A tyrosine on one strand of a bacterial GFA family protein lies at the heart of this binding site, with neighbouring strands and loops around it. A 74-residue minibinder starts with its second helix laid across that tyrosine. All structures and outcomes here are computed predictions, untested by experiment.

Target sequence: MMTGGCLCGAVRYEVAADPVYTGHCHCRSCQRSSGAGHSTYVGVPRDAMTVHGEARAYAHTGGSGLQALRHFCPACGSQLFGTAEMDPEMATLYAGSLDDPSVIRPDAAINIRSRQPWDHIAGGLPEFEGMPPGAGGA

Starting binder: MDFNDLNYSLNESDVEEKIKKKGKRKFYIYLLIYYHQLYFSDDEEPVISEPELKFMKKVKKVFIKEAKKSFKKR

Structure prediction before any mutation:
Amino acid sequence: MMTGGCLCGAVRYEVAADPVYTGHCHCRSCQRSSGAGHSTYVGVPRDAMTVHGEARAYAHTGGSGLQALRHFCPACGSQLFGTAEMDPEMATLYAGSLDDPSVIRPDAAINIRSRQPWDHIAGGLPEFEGMPPGAGGA
Amino acid sequence: MDFNDLNYSLNESDVEEKIKKKGKRKFYIYLLIYYHQLYFSDDEEPVISEPELKFMKKVKKVFIKEAKKSFKKR
Repeated sequence: MMTGGCLCGAVRYEVAADPVYTGHCHCRSCQRSSGAGHSTYVGVPRDAMTVHGEARAYAHTGGSGLQALRHFCPACGSQLFGTAEMDPEMATLYAGSLDDPSVIRPDAAINIRSRQPWDHIAGGLPEFEGMPPGAGGA
Repeated sequence: MDFNDLNYSLNESDVEEKIKKKGKRKFYIYLLIYYHQLYFSDDEEPVISEPELKFMKKVKKVFIKEAKKSFKKR
């Protein structure tokens, strides 16, 4: 069972499911929100996730015009997980908030056109300059 | 990578069969990653049609079911 929480221990979570998808995103928004060169995210079923303590949310309006919420510990500032209005079935863990992040097996790295020159990840992953090809990729 | 294999008319059981086939699963994972980034990216032009959104919800539902099932087998 995946477990995680903030630096100070005031907010914790548990997930009664395996990952749905994992990856790295190097876009500028992920850099700013994480304070690192990329975010590493783990998609999980929202209804399998239990949160203890009170996370605070920062609302961001994405390119779709819908809100995404980035949840953090108000006591220590740790970024914990994200949720989205149009995707209520999913939560997205930030892998650095896991108790054992070594179990994560990323599927791809995306938006690498924005990757900083000093930011490198382990090789062997599929990498996409922007988004992976979507069905509407005209 | 052959995106011509994507068929938005597929139902959930058809998607379940497709993700079991060697090499097909990764394309569905890339679609899930695309859907995730739609909400969190501030710099891309995320154009997703309504049929595509409905299909992505079907794919997500199949993978959610799988993630819960594989956890229970532990």

Each step makes mutations in the best binder so far, called the parent, and is compared with it.

What follows from Leu32Phe and Lys60Met? In the binder's second helix, Leu32 rests on target Tyr21. In the third, Lys60 forms salt bridges with target Asp87 and Glu89 and touches Met90.

Prediction: The pair is expected to help, and this design becomes the parent. The pose shifts, with Phe32 reaching target Tyr21, Gly23, His24 and Ile110, while Met60 lies against Asp87 and Met90. A broad ring probably covers these strands more fully than leucine, though either mutation could contribute.

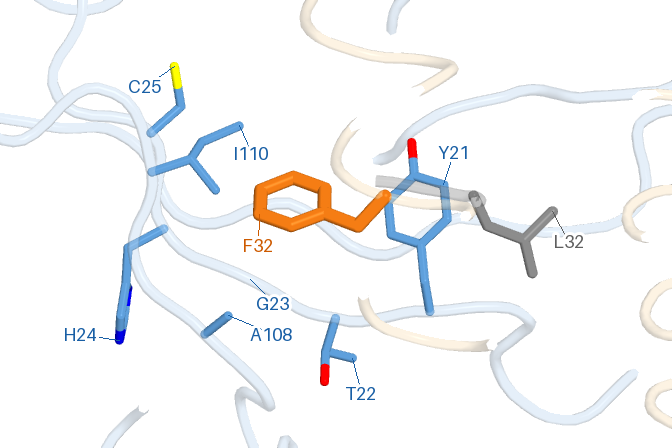
Leu32Phe near target Tyr21, Gly23, His24 and Ile110, with the old side chain gray, the new one orange and the target's residues blue. Throughout, dashed lines are the polar contacts of just the one model drawn; the discussion ignores those that don't recur across predictions.

How do Tyr8Glu and Ile29Phe fare? Loop residue Tyr8 has no lasting target contact, while Ile29, in the second helix, meets target Asp107, Ala108 and Phe128.

Prediction: They are inferior by the score. Glu8 finds no steady partner, and Phe29 touches the same residues as isoleucine. The ring may fit awkwardly, but the contacts offer no clear explanation.

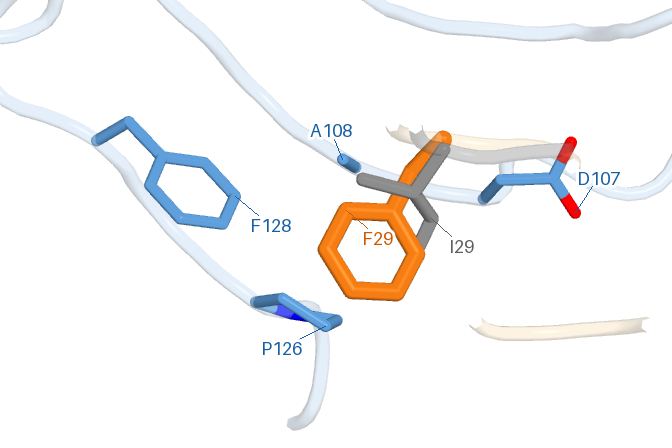
Ile29Phe beside target Asp107, Ala108 and Phe128.

What about Arg25Tyr with Met60Gln? Arg25, in the second helix, pairs its charge with target Asp107, and Met60 leans on target Asp87 and Met90.

Prediction: This step is expected to hurt. Tyr25 only grazes Asp107, while Gln60 hydrogen-bonds to Asp87 and still meets Met90. A polar amide may suit that methionine neighbour less well, although the mutation at 25 could also be responsible.

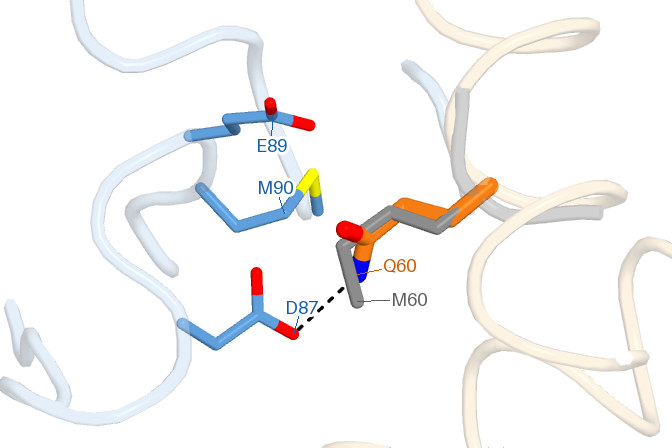
Met60Gln beside target Asp87, Glu89 and Met90.

Do Phe3Met and Lys61Phe make a difference? Phe3, in the binder's opening loop, touches target Met131, and Lys61, in the third helix, brushes target Glu89.

Prediction: The score is about level, so the parent stays. Met3 skims target Pro133 and Gly134, and Phe61 settles against Glu89. A small loss may offset a small gain.

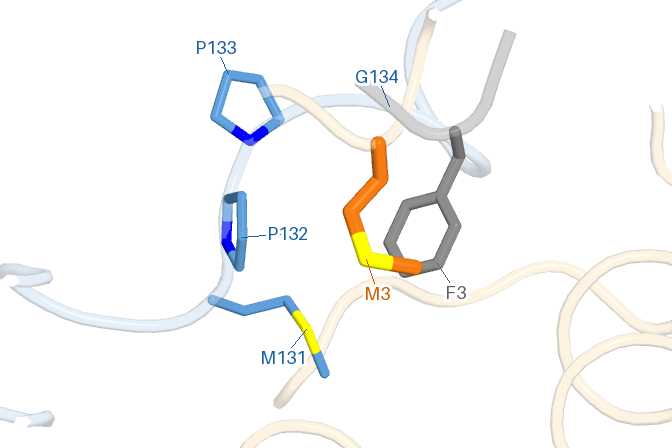
Phe3Met near the target loop from Met131 to Gly134.

Where do Asn4Leu and Asp43Met lead? Asn4 just reaches target Gly134. Asp43, in the loop after the second helix, touches target Cys27 and hydrogen-bonds to Ser114 and the backbone of Arg28.

Prediction: No real change is expected, and neither mutation is kept. Leu4 has no stable contact, and Met43 gives up the hydrogen bonds for glancing contacts. Those bonds may add little, since water competes well for exposed polar groups.

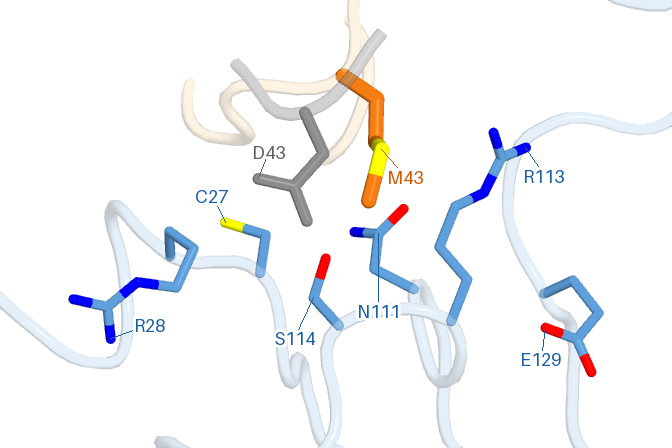
Asp43Met near target Cys27, Arg28, Arg113 and Ser114.

What comes of Phe32Met and Glu45Asn? Phe32 covers target Tyr21, Gly23, His24 and Ile110, whereas loop residue Glu45 hardly reaches target Gly63.

Prediction: By the score, the result is inferior. Met32 keeps target Tyr21 and meets Tyr41 and Ala108, but leaves its other partners, and Asn45 stays peripheral. The likelier cause is that a flexible chain replaces a flat ring poorly here.

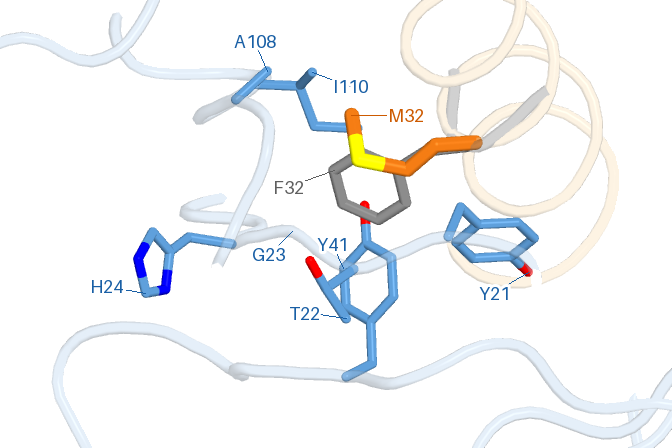
Phe32Met among target Tyr21, Gly23, His24, Tyr41, Ala108 and Ile110.

How does the binder respond to Glu52Ile and Met60Ser? Both sit in the third helix, Glu52 lightly touching target Gly134 and Met60 resting on target Asp87 and Met90.

Prediction: Expect these mutations to hurt. Ile52 has no regular partner, and Ser60 scarcely reaches Met90. As with glutamine, losing nonpolar packing at 60 is a plausible cause, though the accompanying mutation again prevents a firm conclusion.

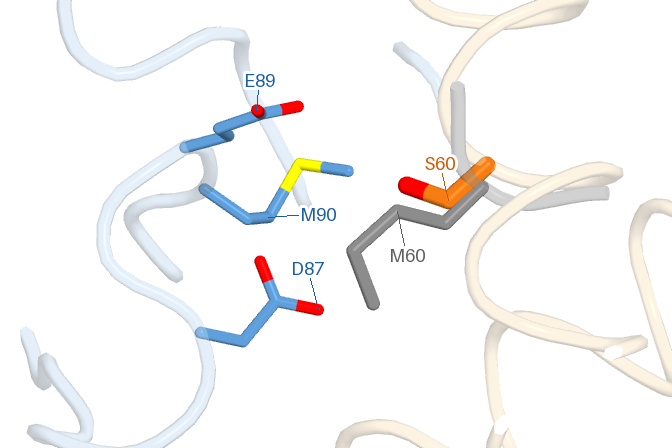
Met60Ser beside target Asp87, Glu89 and Met90.

What happens with Tyr34Met and Phe63Leu? Tyr34, in the second helix, touches and hydrogen-bonds to target Asp87. Phe63, in the third, makes only faint contact with target Val20.

Prediction: This design is superior by the score and takes over as parent, with Phe32 and Met60 retained. Met34 meets target Ala135, and Leu63 sits against Val20. Binder Phe3 and Tyr8 also gain hydrogen bonds to the backbone of target Pro133 and Gly134, respectively. The smaller side chains may let these surfaces settle together, but their separate effects are unknown.

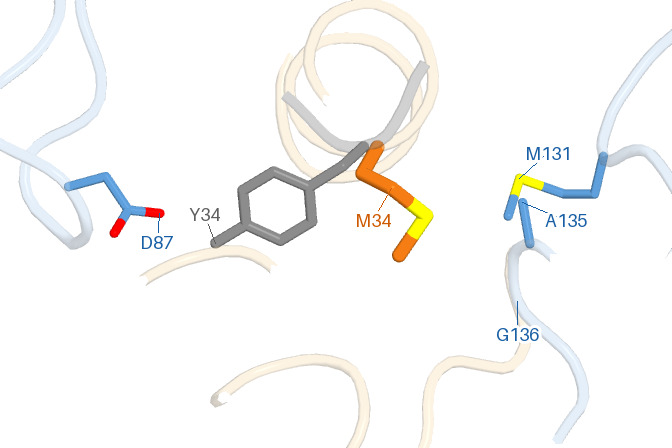
Tyr34Met with target Asp87, Met131, Ala135 and Gly136.

What is the effect of Arg25Lys and Gln37Asn? Arg25 bridges to target Asp107 and touches Pro126. Gln37, further along the same helix, hydrogen-bonds to target Asn111 and meets Met131.

Prediction: The step is essentially neutral and is not adopted. The shorter amide of Asn37 keeps both partners, while Lys25 loses the salt bridge, suggesting that this charge pair is dispensable.

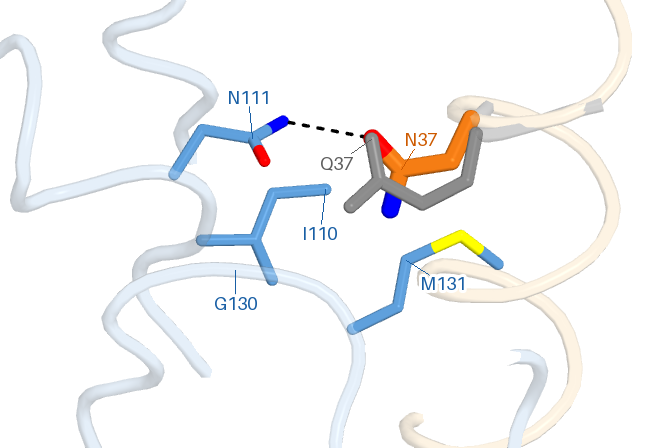
Gln37Asn beside target Asn111 and Met131.

And if His36Ile accompanies Gln37Asn? His36, in the second helix, lies on target Tyr41 and Ile110, next to Gln37 with its target partners Asn111 and Met131.

Prediction: The score hardly moves, leaving the parent in place. Ile36 keeps both contacts and adds target Cys25, and Asn37 again preserves its hydrogen bond. Position 36 seems to fill space in a way that a branched nonpolar chain can match.

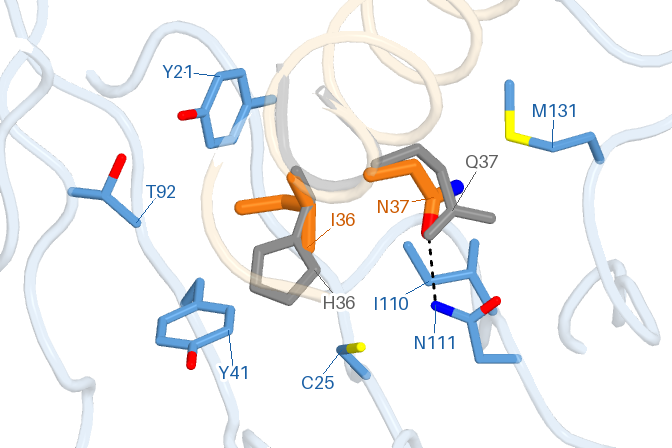
His36Ile and Gln37Asn near target Cys25, Tyr41, Ile110, Asn111 and Met131.

Do the loop mutations Asn4Ser and Val47Glu matter? Asn4 touches target Pro133 and hydrogen-bonds to the backbone of Gly134. Val47 lies against target Gly137, joined by a backbone hydrogen bond.

Prediction: They are expected neither to help nor to hurt, and are set aside. Both new residues merely brush this glycine-rich tail of the target, which is probably flexible enough that individual contacts count for little.

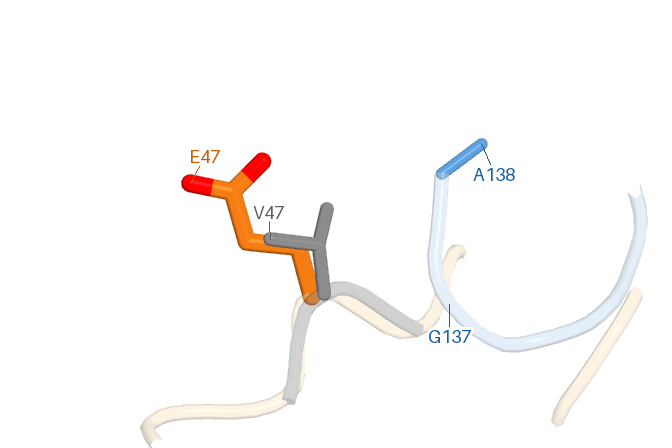
Val47Glu beside target Gly137 and Ala138.

What if Val47Glu is paired with Glu45Val? Val47 holds target Gly137 as before, and Glu45 grazes target Gly63.

Prediction: This design ties with the parent, which stays. Val45 picks up target Ser64, while Glu47 has no persistent contact. Once more, the link to Gly137 looks optional.

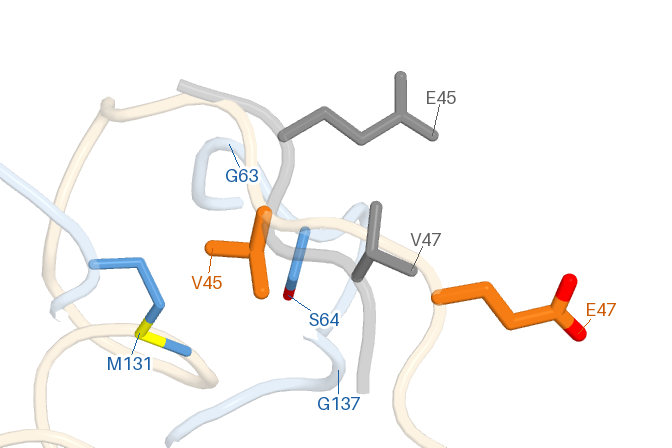
Val47Glu and Glu45Val near target Gly63, Ser64, Met131 and Gly137.

How do Tyr8His and Ile29Asn compare with the parent? Tyr8 hydrogen-bonds to the backbone of target Gly134, and Ile29 touches target Asp107, Ala108 and Phe128.

Prediction: They score much the same and are not carried forward. His8 only skims Gly134. Asn29 leaves Ala108 and Phe128 but hydrogen-bonds to the backbone of Asp107, which may make up for the lost packing.

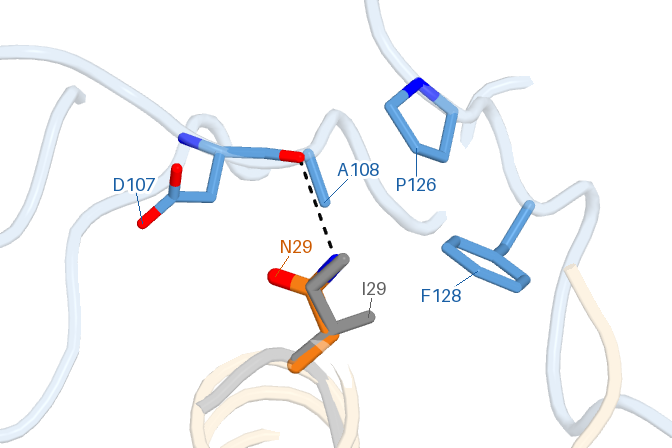
Ile29Asn beside target Asp107, Ala108 and Phe128.

What do Phe32Leu and Gln37Asn do together? Phe32 now spans target Tyr21, Gly23, His24, Tyr41 and Ile110, while Gln37 engages target Asn111 and Met131.

Prediction: They are expected to hurt badly. Leu32 retains only Tyr21, and the binder's opening loop loses hydrogen bonds to the target's tail. Asn37 keeps its partners and was tolerated in earlier steps, so removing the ring at 32 is very likely the cause.

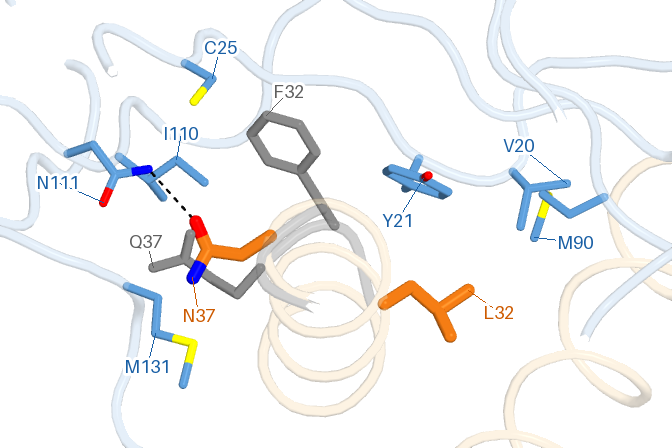
Phe32Leu and Gln37Asn near target Tyr21, Ile110, Asn111 and Met131.

What results from Phe3Tyr and Ser70Trp? In this parent, Phe3 nestles among target Phe128, Pro132, Gly134 and Ala135, with a backbone hydrogen bond to Pro133. Ser70, late in the third helix, hydrogen-bonds to target Asp18.

Prediction: The pair proves inferior by the score. Tyr3 keeps target Phe128 but trades its other partners for Gly136 and Gly137, and Trp70 loses the hydrogen bond. The added hydroxyl may disturb the tail, or tryptophan may be too bulky beside Asp18.

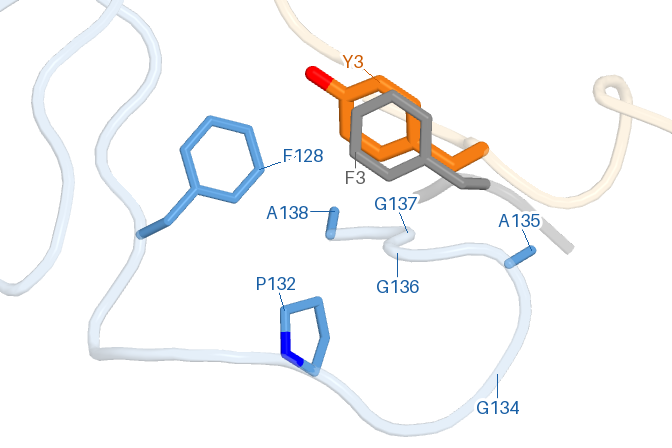
Phe3Tyr near target Phe128 and the stretch from Pro132 to Ala138.

How does Phe32Met fare alongside Glu52Gln? Phe32 lies across the target strands around Tyr21 and Ile110. Glu52 touches target Ala135 and hydrogen-bonds to the backbone of Gly136.

Prediction: The design is far inferior by the score. Met32 touches only Tyr21, and Gln52 just grazes target Gly137. Gln52 may share the blame, but every replacement of Phe32 has come with a setback, pointing to a need for the ring's breadth.

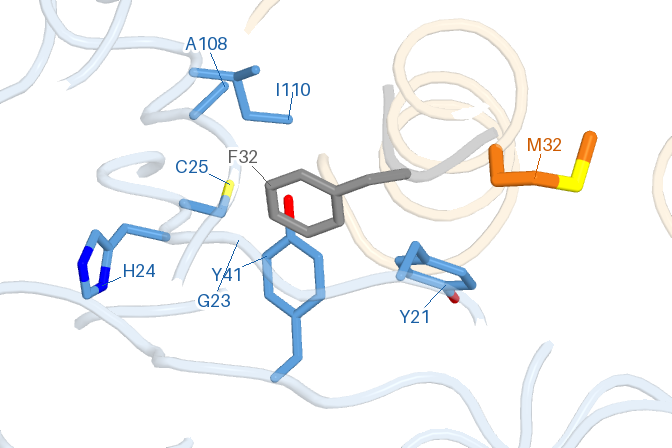
Phe32Met among target Tyr21, Gly23, His24, Tyr41 and Ile110.

What becomes of Arg25Lys with Ala67Gly? Arg25 engages target Asp107 and Pro126, and Ala67, in the third helix, shares a backbone hydrogen bond with target Asp18.

Prediction: Little difference is expected, and the parent remains. Lys25 again drops the salt bridge. Gly67 preserves the bond to Asp18, which needs no side chain, and that probably explains why it is tolerated.

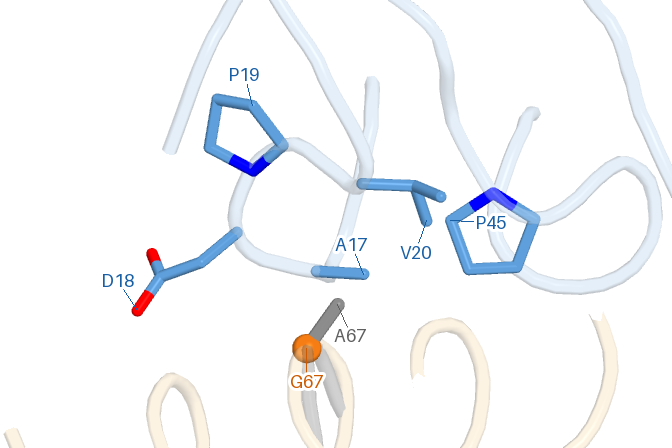
Ala67Gly near target Ala17, Asp18 and Pro19.

What about Ile29Tyr and Glu52Trp? Ile29 meets target Asp107, Ala108 and Phe128, while Glu52 contacts target Ala135 and the backbone of Gly136.

Prediction: These mutations are expected to hurt. Tyr29 adds target Pro126, and Trp52 lies on Met131 and Ala135 without the hydrogen bond. Binder Met1 and Phe3 both lose target Phe128, so the larger rings may be crowding out existing contacts.

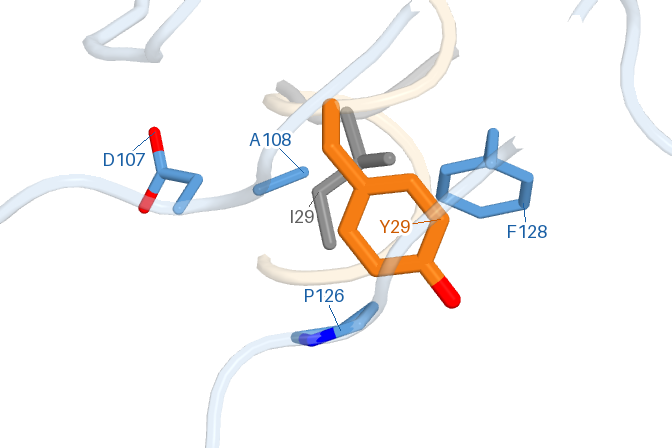
Ile29Tyr beside target Asp107, Ala108, Pro126 and Phe128.

The best design overall carries Leu32Phe, Tyr34Met, Lys60Met and Phe63Leu. It is far superior to the start by the score, and its interface is predicted with confidence.

Final binder: MDFNDLNYSLNESDVEEKIKKKGKRKFYIYLFIMYHQLYFSDDEEPVISEPELKFMKKVMKVLIKEAKKSFKKR

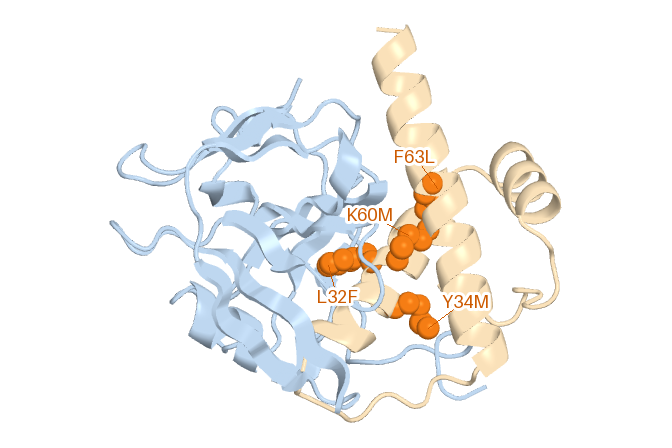
The whole final complex, with the target pale blue, the binder pale orange and the side chains that differ from the start as orange spheres.

What, then, does this target want from a binder? Above all, the predictions favor phenylalanine at binder position 32, spread over the target strands carrying Tyr21, Tyr41 and Ile110. Less certainly, because the mutations came in pairs, they favor methionine at 60 against target Met90, methionine at 34 by Ala135 and leucine at 63 on Val20. Binder Ile33, Tyr35, Tyr39 and Phe40 supply further packing, though none was varied.

There is room for choice elsewhere: arginine or lysine at 25, histidine or isoleucine at 36, either amide at 37, and several residues in the loop after the second helix. The predictions chiefly argue against leucine or methionine at 32. They also caution against glutamine or serine at 60, aromatic rings at 29, replacing Glu52, and combining tyrosine at 3 with tryptophan at 70.